# Antibody Fv variants against a Burkholderia LysR family regulator

The target is a LysR family transcriptional regulator from Burkholderia, and the sequence shown may cover only one domain. The modelled site combines helices with strand and loop segments.

Target sequence: MNLLEAMRVFVAVVEHGGLSGAASELKLDEAQVSDRIDCLERYLGCRLLQCRVHDVACTDAGVAFHVCCRRTLSAVEQAIDSAGAQAPDAHDTAHCTDFPPPGAARASSQRLSP

Starting Fv: VH: QVQLQESGPGLVKPSETLSLTCTVSGFISRWDGFHWVRQAPGKGLEWLGVINIFGETEYNTPFTSRLTISVDTSKNQFSLKLSSVTAADTAVYYCARSFGGELDHWGQGTLVTVSS VL: EIVLTQSPDFQSVTPKEKVTITCRASQSVRKNLHWYQQKPDQSPKLLIKHASTLQSGIPSRFSGSGSGTDFTLTINSLEAEDAATYYCQQSYSTPWTFGQGTKLEIK

Modelled complex:
């Protein structure tokens, strides 16, 4: 599971007030939104969203987690911005060569850690 | 993609029970609401009620004493029963699906006429 | 219950013109307001969801705006096939309610 993606999906659901608005914004289908929320809740061991017959609302845990998600995603964005500001060639992917090609057996390309 | 199809008798006698079934195909999840909406000839849309896959329901206030919505998840069906019908219940009946709020998929509708 | 009042009830419009339909809620529905198109003898079709989000497959001449109590559906450069009845619907609280409808005809 991509935790940052699942957190973005959750935030979009909360802020749109439903899964359909989040699906449209994130260019996901309904099953993908549902699956990412289900996986996130399974990972956390609690319900974040309450499925009422007429709408979707946060549980108490969902309210708290939404605050945490906003902080975490903001911190990740700031970390990316700081790395880009220090690396003049980050404007173009041709300038950003973190490591040798995959033939050098150093394929750890995601350094983005919460 | 979700598809919905209404089925049931098109003619019901006064004081009897109107009974309709909606068959759903496509992805179904805990997020889905399954709704009944009706439209009397030449009139606007009237929301009747909703059910989810857990059998939880909400009904529009005037219908709470006459309306029952049920679901059979093994058949991917949900149903409407409206008791003690009168000519005022003559309408096109639609089943529809919500995924978080809006009614994004609708059946074709079925006309039910209440007449002697 | 939340009453939705549409304006106008009826409008006869020349092709290529801009059309504006309003929906006023008796209390705030935030952005939980949706727009539907219904042609004669057809099921309603979702046009705009959550006040302003265009449903997939709907022409870009349709747009929606608003929040709270005041909402607008706009059709830029009306086409002949846009002759229909338009409904707003709120999903903020049960019972879900529809506006009374706005019928558009082409001159």
């Amino acid at each position: 599971m991509n935790l940052l993606e699942a957190m973005r999906v959750f935030v979009a659901v909360v802020e749109h007030g439903g899964l359909s608005g989040a699906a449209s914004e994130l260019k996901l289908d309904e099953a993908q939104v549902s699956d990412r929320i289900d996986c996130l809740e399974r990972y956390l061991g609690c319900r974040l969203l309450q499925c009422r017959v007429h709408d979707v609302a946060c549980t108490d845990a969902g309210v708290a987690f939404h605050v945490c998600c906003r902080r975490t995603l903001s911190a990740v964005e700031q970390a990316i911005d700081s790395a880009g500001a220090q690396a003049p060639d980050a404007h173009d992917t041709a300038h950003c060569t973190d490591f040798p090609p995959p033939g050098a057996a150093r394929a750890s390309s995601q350094r983005l850690s919460p | 993609q979700v598809q919905l199809q209404e089925s049931g008798p098109g003619l019901v006698k006064p004081s009897e029970t109107l009974s309709l079934t909606c068959t759903v195909s496509g992805f179904i999840s805990r997020w889905d609401g399954f709704h009944w909406v009706r439209q009397a000839p030449g009139k606007g849309l009237e929301w009747l009620g909703v059910i989810n896959i857990f059998g939880e329901t909400e009904y529009n206030t005037p219908f709470t004493s006459r309306l029952t919505i049920s679901v059979d998840t093994s058949k991917n069906q949900f149903s409407l029963k409206l008791s003690s019908v009168t000519a005022a219940d003559t309408a096109v009946y639609y089943c529809a699906r919500s995924f978080g709020g809006e009614l994004d998929h609708w059946g074709q509708g079925t006309l039910v006429t209440v007449s002697s | 219950e939340i009453v939705l009042t549409q304006s106008p009830d009826f409008q006869s419009v020349t092709p290529k013109e801009k059309v504006t339909i309003t929906c006023r809620a008796s209390q705030s529905v935030r952005k939980n307001l949706h727009w539907y198109q219904q042609k004669p003898d057809q099921s309603p079709k979702l046009l705009i969801k959550h006040a302003s989000t265009l449903q997939s497959g709907i022409p870009s001449r349709f747009s929606g705006s608003g929040s709270g109590t005041d909402f607008t559906l706009t059709i830029n450069s009306l086409e002949a096939e846009d002759a229909a009845t338009y409904y707003c619907q709120q999903s903020y609280s049960t019972p879900w309610t529809f506006g009374q409808g706005t019928k558009l005809e082409i001159k």

The site includes target Leu19 and Ser20, a largely helical stretch from Asp29 to Glu41, and the strands and loops from Arg47 to Val56. Binder residues are marked HC (heavy chain) or LC (light chain), and unmarked residues belong to the target. Numbering is sequential along each chain and follows no antibody scheme.

All structures and outcomes reflect how a predictive model sees the interface, and none comes from an experiment. Each step is made on, and compared with, the baseline, meaning the best design so far.

## Step 1: HC R30K

HC R30K, in CDR-H1, leaves computed binding essentially unchanged. The starting Fv has no reliable placement on the target, so the arginine's contacts are unknown. The lysine forms a salt bridge with Asp38 and lies near the like charge of Arg47. Keeping the positive charge may be why the swap is neutral. The starting Fv remains the baseline.

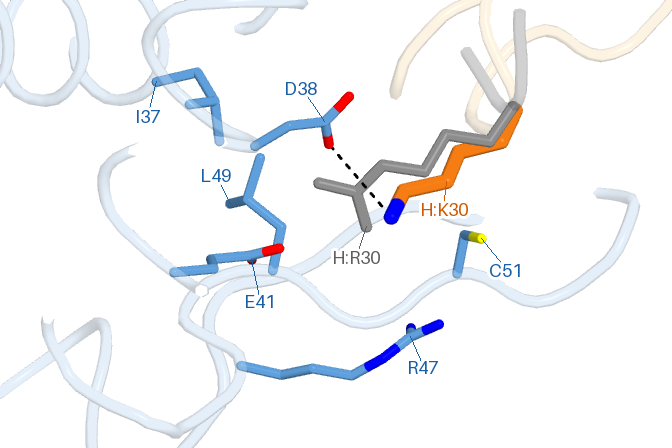
HC R30K, with the old side chain in gray, the new one in orange, and target residues including Asp38, Glu41 and Arg47 in blue. In every panel, a dashed line is a polar contact in that particular model; the text follows the consensus of the predictions, so the two can differ.

## Step 2: HC R97N

HC R97N, at the base of CDR-H3, is predicted to impair binding. Neither version docks convincingly, so contacts cannot explain the difference. HC Arg97 stays.

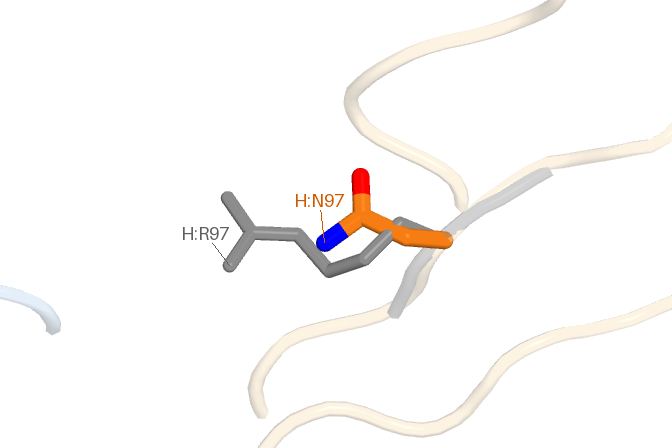
HC R97N, with the old binder laid onto the new pose and no target residue close enough to draw.

## Step 3: HC E102P

Computed binding goes up with HC E102P in CDR-H3. The previously unplaced Fv now takes a defined pose, in which the proline only grazes Ser20. The benefit may therefore be indirect: proline could stiffen the loop, and losing a negative charge could ease the approach to an acidic surface. This variant becomes the baseline.

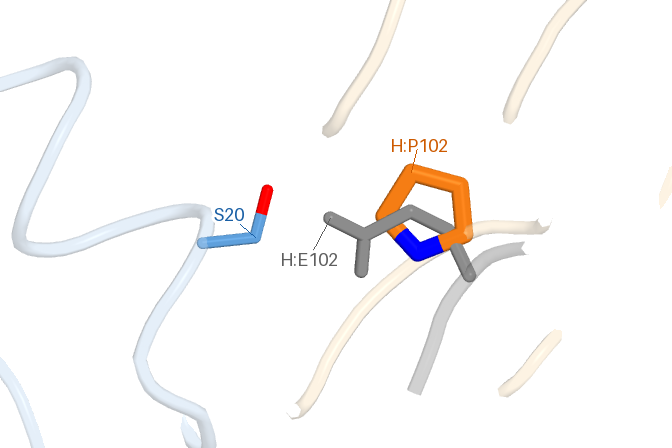
HC E102P beside target Ser20.

## Step 4: HC E58W

The calculation strongly disfavors HC E58W in CDR-H2. The glutamate rests against Val53 and His54 and hydrogen-bonds to the latter, whereas the tryptophan variant cannot be placed with confidence. A bulky indole probably fits poorly beside this target loop, and the mutation is dropped.

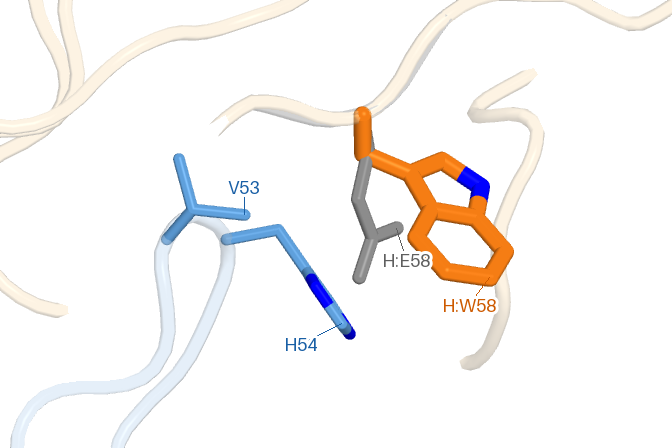
HC E58W near target Val53 and His54, with the variant laid onto the earlier design's pose.

## Step 5: HC I51W

HC I51W, also in CDR-H2, is expected to hurt binding badly. The isoleucine makes only marginal contact with Val53, yet tryptophan leaves the pose unresolved. So small a contact hardly explains the loss, and the larger ring may instead distort the antibody's own loop. HC Ile51 is kept.

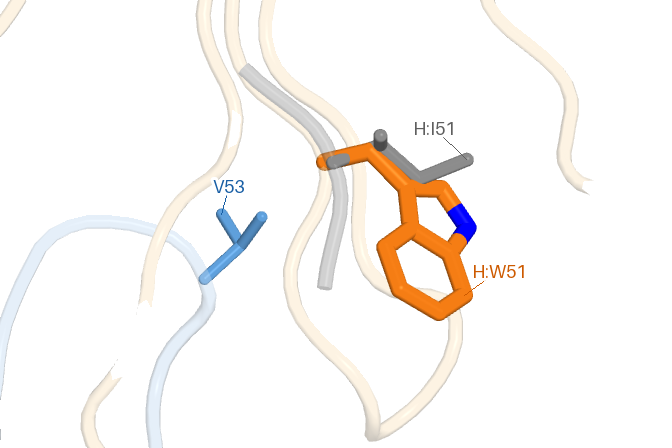
HC I51W near target Val53, with the variant superimposed on the earlier design's pose.

## Step 6: HC G100I

With HC G100I in CDR-H3, computed binding goes down. The glycine shares a backbone-to-backbone hydrogen bond with Leu19, while the isoleucine variant has no dependable pose. Such a close approach plausibly relies on the small size or flexibility of glycine, which is retained.

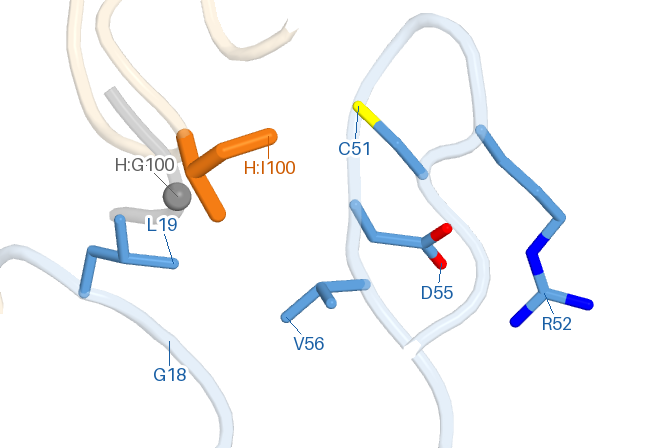
HC G100I among target residues including Gly18, Leu19, Cys51 and Val56.

## Step 7: HC R30Y

HC R30Y is predicted to be very harmful. In the current baseline, the arginine forms salt bridges with Asp38 and Glu41 and leans on Cys51, despite the nearby Arg47. With tyrosine, the docking becomes uncertain, probably because a neutral ring cannot replace the charge pairing. The baseline is unchanged.

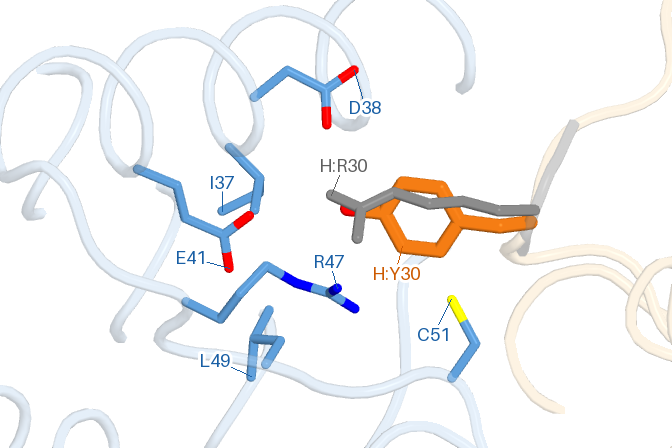
HC R30Y laid onto the earlier design's pose, near target Asp38, Glu41, Arg47 and Cys51.

## Step 8: HC N52S

The CDR-H2 mutation HC N52S is disfavored by the calculation. Asparagine sits against Val53, which the shorter serine scarcely reaches. Elsewhere, packing is lost between HC Glu58 and His54 and between LC His50 and Ser20, as is the backbone hydrogen bond between HC Phe99 and Ser20. The asparagine seems to help seat the wider interface, and it stays.

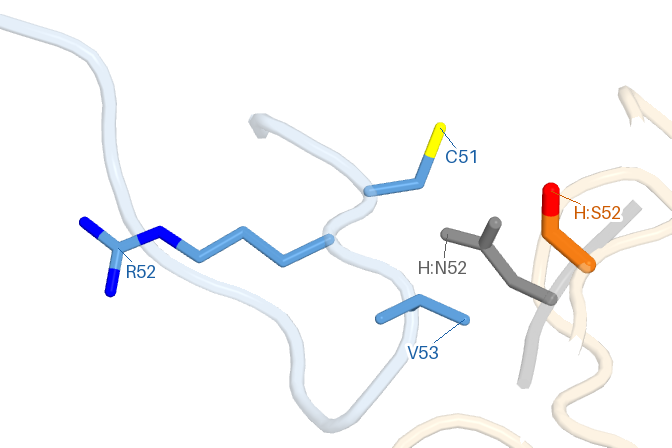
HC N52S with target Cys51, Arg52 and Val53.

## Step 9: HC E58S

HC E58S lowers computed binding. Serine loses the glutamate's hydrogen bond and packing with His54 and only brushes Val53. Removing bulk is thus no remedy here, which suggests that reach or an acidic group matters. The mutation is discarded.

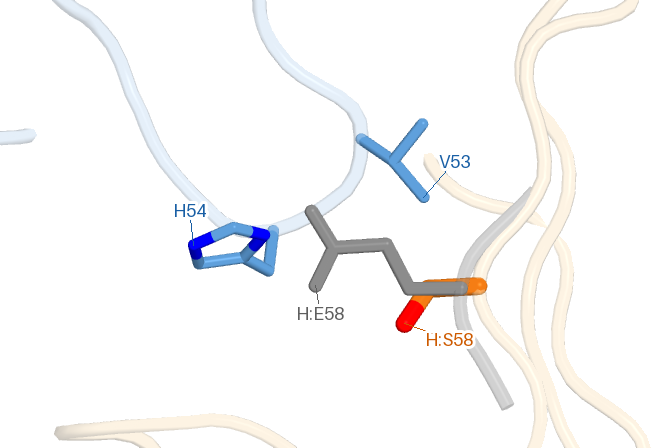
HC E58S beside target Val53 and His54.

## Step 10: HC E58H

HC E58H is expected to hurt binding. The glutamate's contacts with Val53 and His54 give way to an ill-defined complex. Although histidine can form hydrogen bonds, its ring appears to be a poor substitute for a carboxylate facing His54. HC Glu58 remains in the baseline.

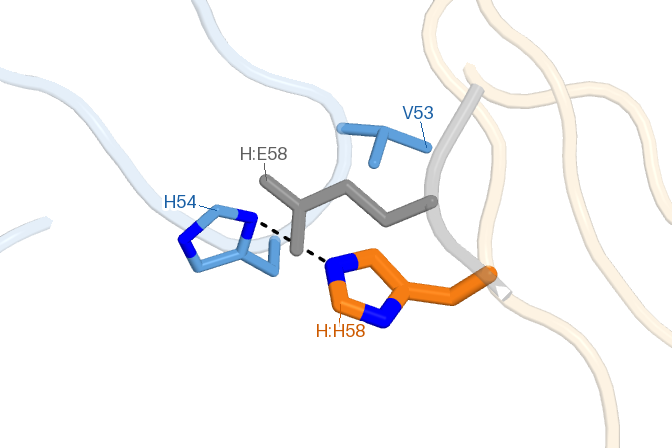
HC E58H with target Val53 and His54.

## Step 11: HC F99L

HC F99L, in CDR-H3, is predicted to improve binding greatly. Phenylalanine lies against Leu19 and Glu30 and makes a backbone hydrogen bond with Ser20. Leucine gives up that bond but keeps the packing and extends it to Ala31.

CDR-H1 also engages more closely. HC Arg30 gains a hydrogen bond to the Leu49 backbone, and HC Trp31 trades its hydrogen bond to Ser34 for a hydrogen bond and packing with Asp38. HC Glu58, however, loosens from Val53 and His54. The smaller side chain may let the Fv settle better against the helix. The mutation joins HC E102P in the baseline.

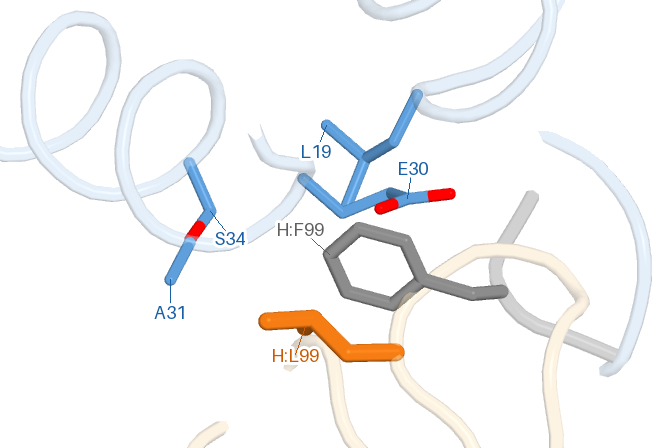
HC F99L with target Leu19, Glu30, Ala31 and Ser34.

## Step 12: LC K49L

Computed binding falls sharply with LC K49L. Although it is a framework residue, the lysine forms salt bridges with Asp29 and Glu30. Leucine cannot pair with these acids, and the variant finds no stable placement in the model. The charge probably anchors the light chain, and LC Lys49 is kept.

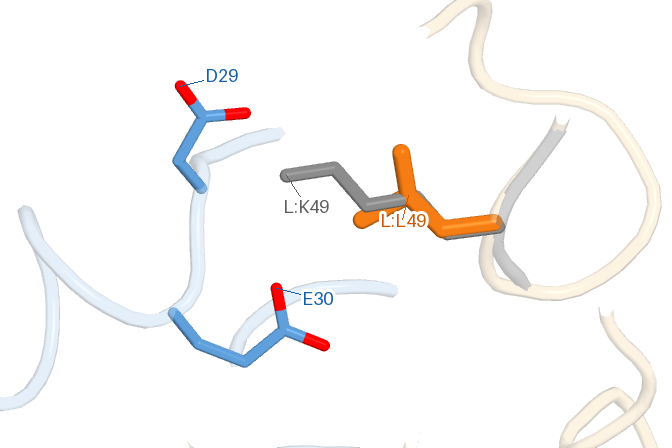
LC K49L near target Asp29 and Glu30, with the variant laid onto the earlier design's pose.

## Step 13: HC L99W

HC L99W is heavily disfavored by the calculation. Where leucine meets Leu19, Glu30 and Ala31, tryptophan lodges against Val13, Gly17, Gly18, Leu19, Leu49 and Val56 in a shifted pose. HC Phe27 now contacts Glu30, Ala31 and Ser34, but HC Arg30 loses its bond to Leu49 and HC Trp31 its hold on Asp38. The large ring apparently gains contacts at the expense of a better overall fit. HC Leu99 stays.

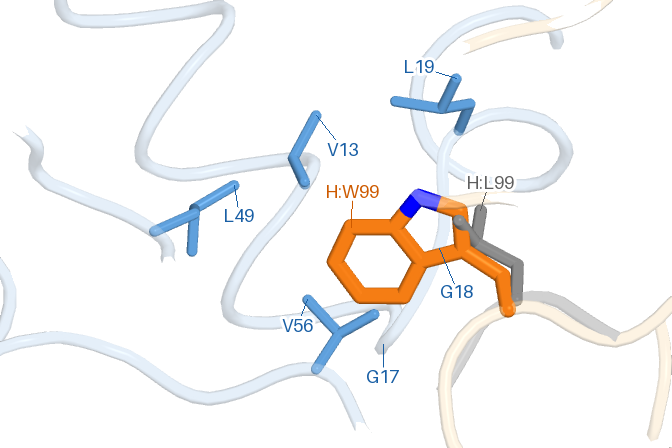
HC L99W among target residues including Val13, Leu19, Leu49 and Val56, with the old binder laid onto the new pose.

## Step 14: HC E58D/G101D

Together, the mutations HC E58D/G101D are predicted to be helpful. In CDR-H2, the baseline glutamate only skims Val53 and His54, whereas the shorter aspartate rests against His54 and hydrogen-bonds to it. In CDR-H3, the glycine has no consistent target contact, while HC Asp101 meets Ser20 through packing and a backbone hydrogen bond. Neither mutation is tested alone, so the gain cannot be assigned to one. Both enter the baseline.

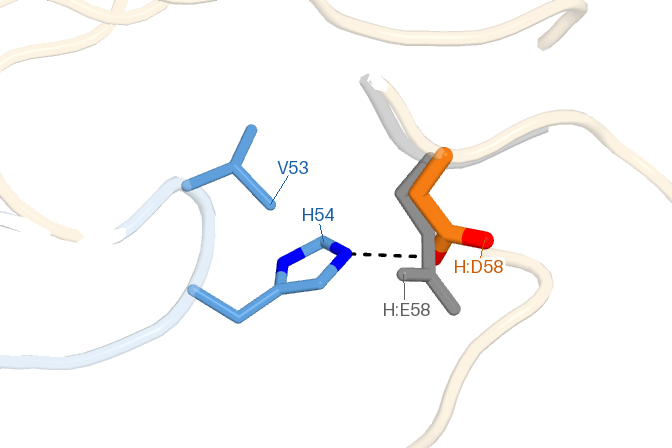
HC E58D beside target Val53 and His54.

## Step 15: HC V50Y

HC V50Y, in CDR-H2, is predicted to impair binding severely. Tyrosine keeps the valine's contact with Val53 and adds a hydrogen bond to the Arg52 backbone. HC Trp31 gains contact with Leu49 and HC Asp58 with Val53, while HC Arg30 leaves Cys51 and HC Asp101 exchanges packing for a hydrogen bond at Ser20. These mixed changes do not explain so large a loss, though crowding by the ring is possible. The valine is retained.

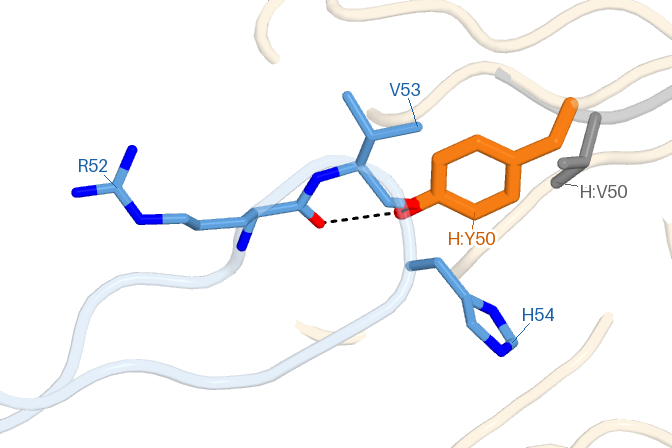
HC V50Y with target Arg52, Val53 and His54.

## Step 16: HC W31K

A large drop in computed binding follows HC W31K in CDR-H1. The tryptophan spreads across Leu19, Ser34, Ile37, Asp38, Cys51 and Val56 and hydrogen-bonds to Asp38. With lysine, no trustworthy pose emerges. Even beside an acid, a slender charged chain seems unable to replace a broad ring on this largely nonpolar patch. The mutation is not kept.

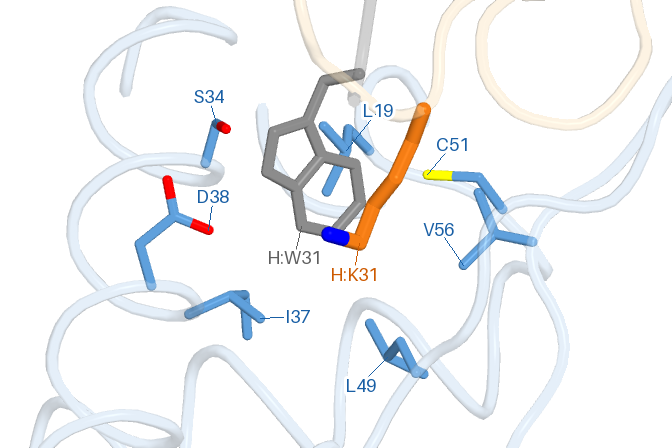
HC W31K among target residues including Leu19, Ile37, Asp38, Cys51 and Val56.

## Step 17: HC R30E

The charge reversal HC R30E is expected to hurt binding greatly. Glutamate forms a salt bridge with Arg47, but it forfeits the arginine's bridges to Asp38 and Glu41 and brings a like charge close to Asp38. HC Trp31 also loses its packing with Asp38, and hydrogen bonds disappear from HC Glu56 to the Val53 backbone and from HC Asp58 to His54. Pairing with the acids appears to matter more than pairing with Arg47. The baseline stands.

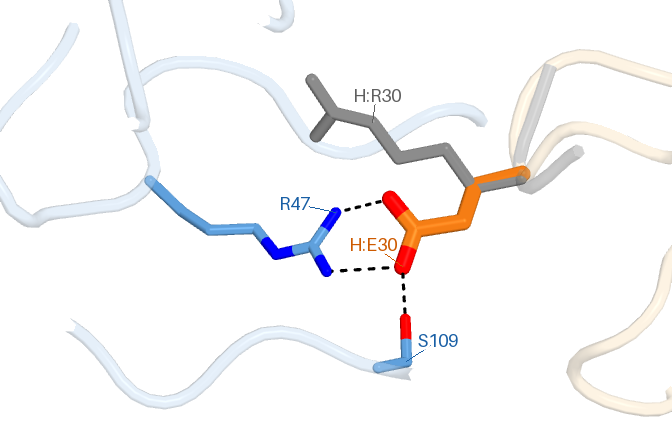
HC R30E near target Arg47 and Ser109, with the old binder laid onto the new pose.

## The combined design: HC E58D/F99L/G101D/E102P

The best design overall is the one from step 14, which carries HC E58D/F99L/G101D/E102P and an unchanged light chain. Its predicted binding is far better than that of the starting Fv, and its interface is modelled with confidence.

Final Fv: VH: QVQLQESGPGLVKPSETLSLTCTVSGFISRWDGFHWVRQAPGKGLEWLGVINIFGETDYNTPFTSRLTISVDTSKNQFSLKLSSVTAADTAVYYCARSLGDPLDHWGQGTLVTVSS VL: EIVLTQSPDFQSVTPKEKVTITCRASQSVRKNLHWYQQKPDQSPKLLIKHASTLQSGIPSRFSGSGSGTDFTLTINSLEAEDAATYYCQQSYSTPWTFGQGTKLEIK

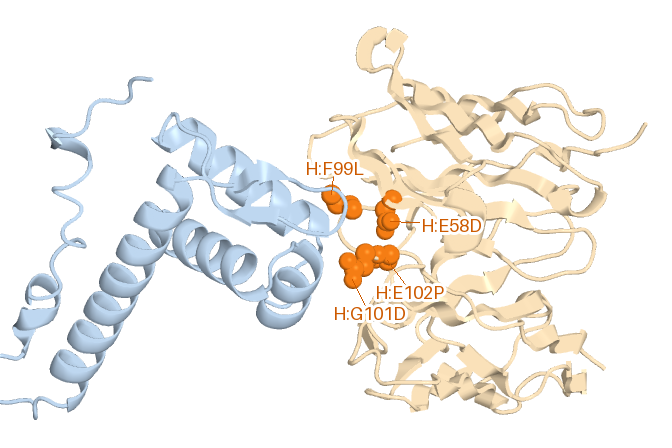
The whole final complex, with the target in pale blue, the binder in pale orange and the side chains that differ from the start as orange spheres.

The predictions favor a binder that meets the target's acidic patches with positive charges: HC Arg30 at Asp38 and Glu41, and LC Lys49 at Asp29 and Glu30. Lysine at HC position 30 looks harmless, but is tested only in the poorly defined starting Fv. Between these patches, the preferred side chains are a broad aromatic at HC Trp31, spanning helix and strands, and a medium-sized hydrophobic one at HC Leu99.

Near Leu19 and Ser20, the calculation prefers HC Gly100 and HC Pro102, with HC Asp101 and LC His50 also meeting Ser20. At the Val53 and His54 loop, it prefers a compact HC Val50, HC Asn52 and an acid at HC position 58, while HC Glu56 bonds to the target backbone. The changes predicted to cost most are removing or reversing the positive charges, replacing HC Trp31 with lysine, and placing large rings at HC positions 50, 51, 58 or 99, even where they add contacts.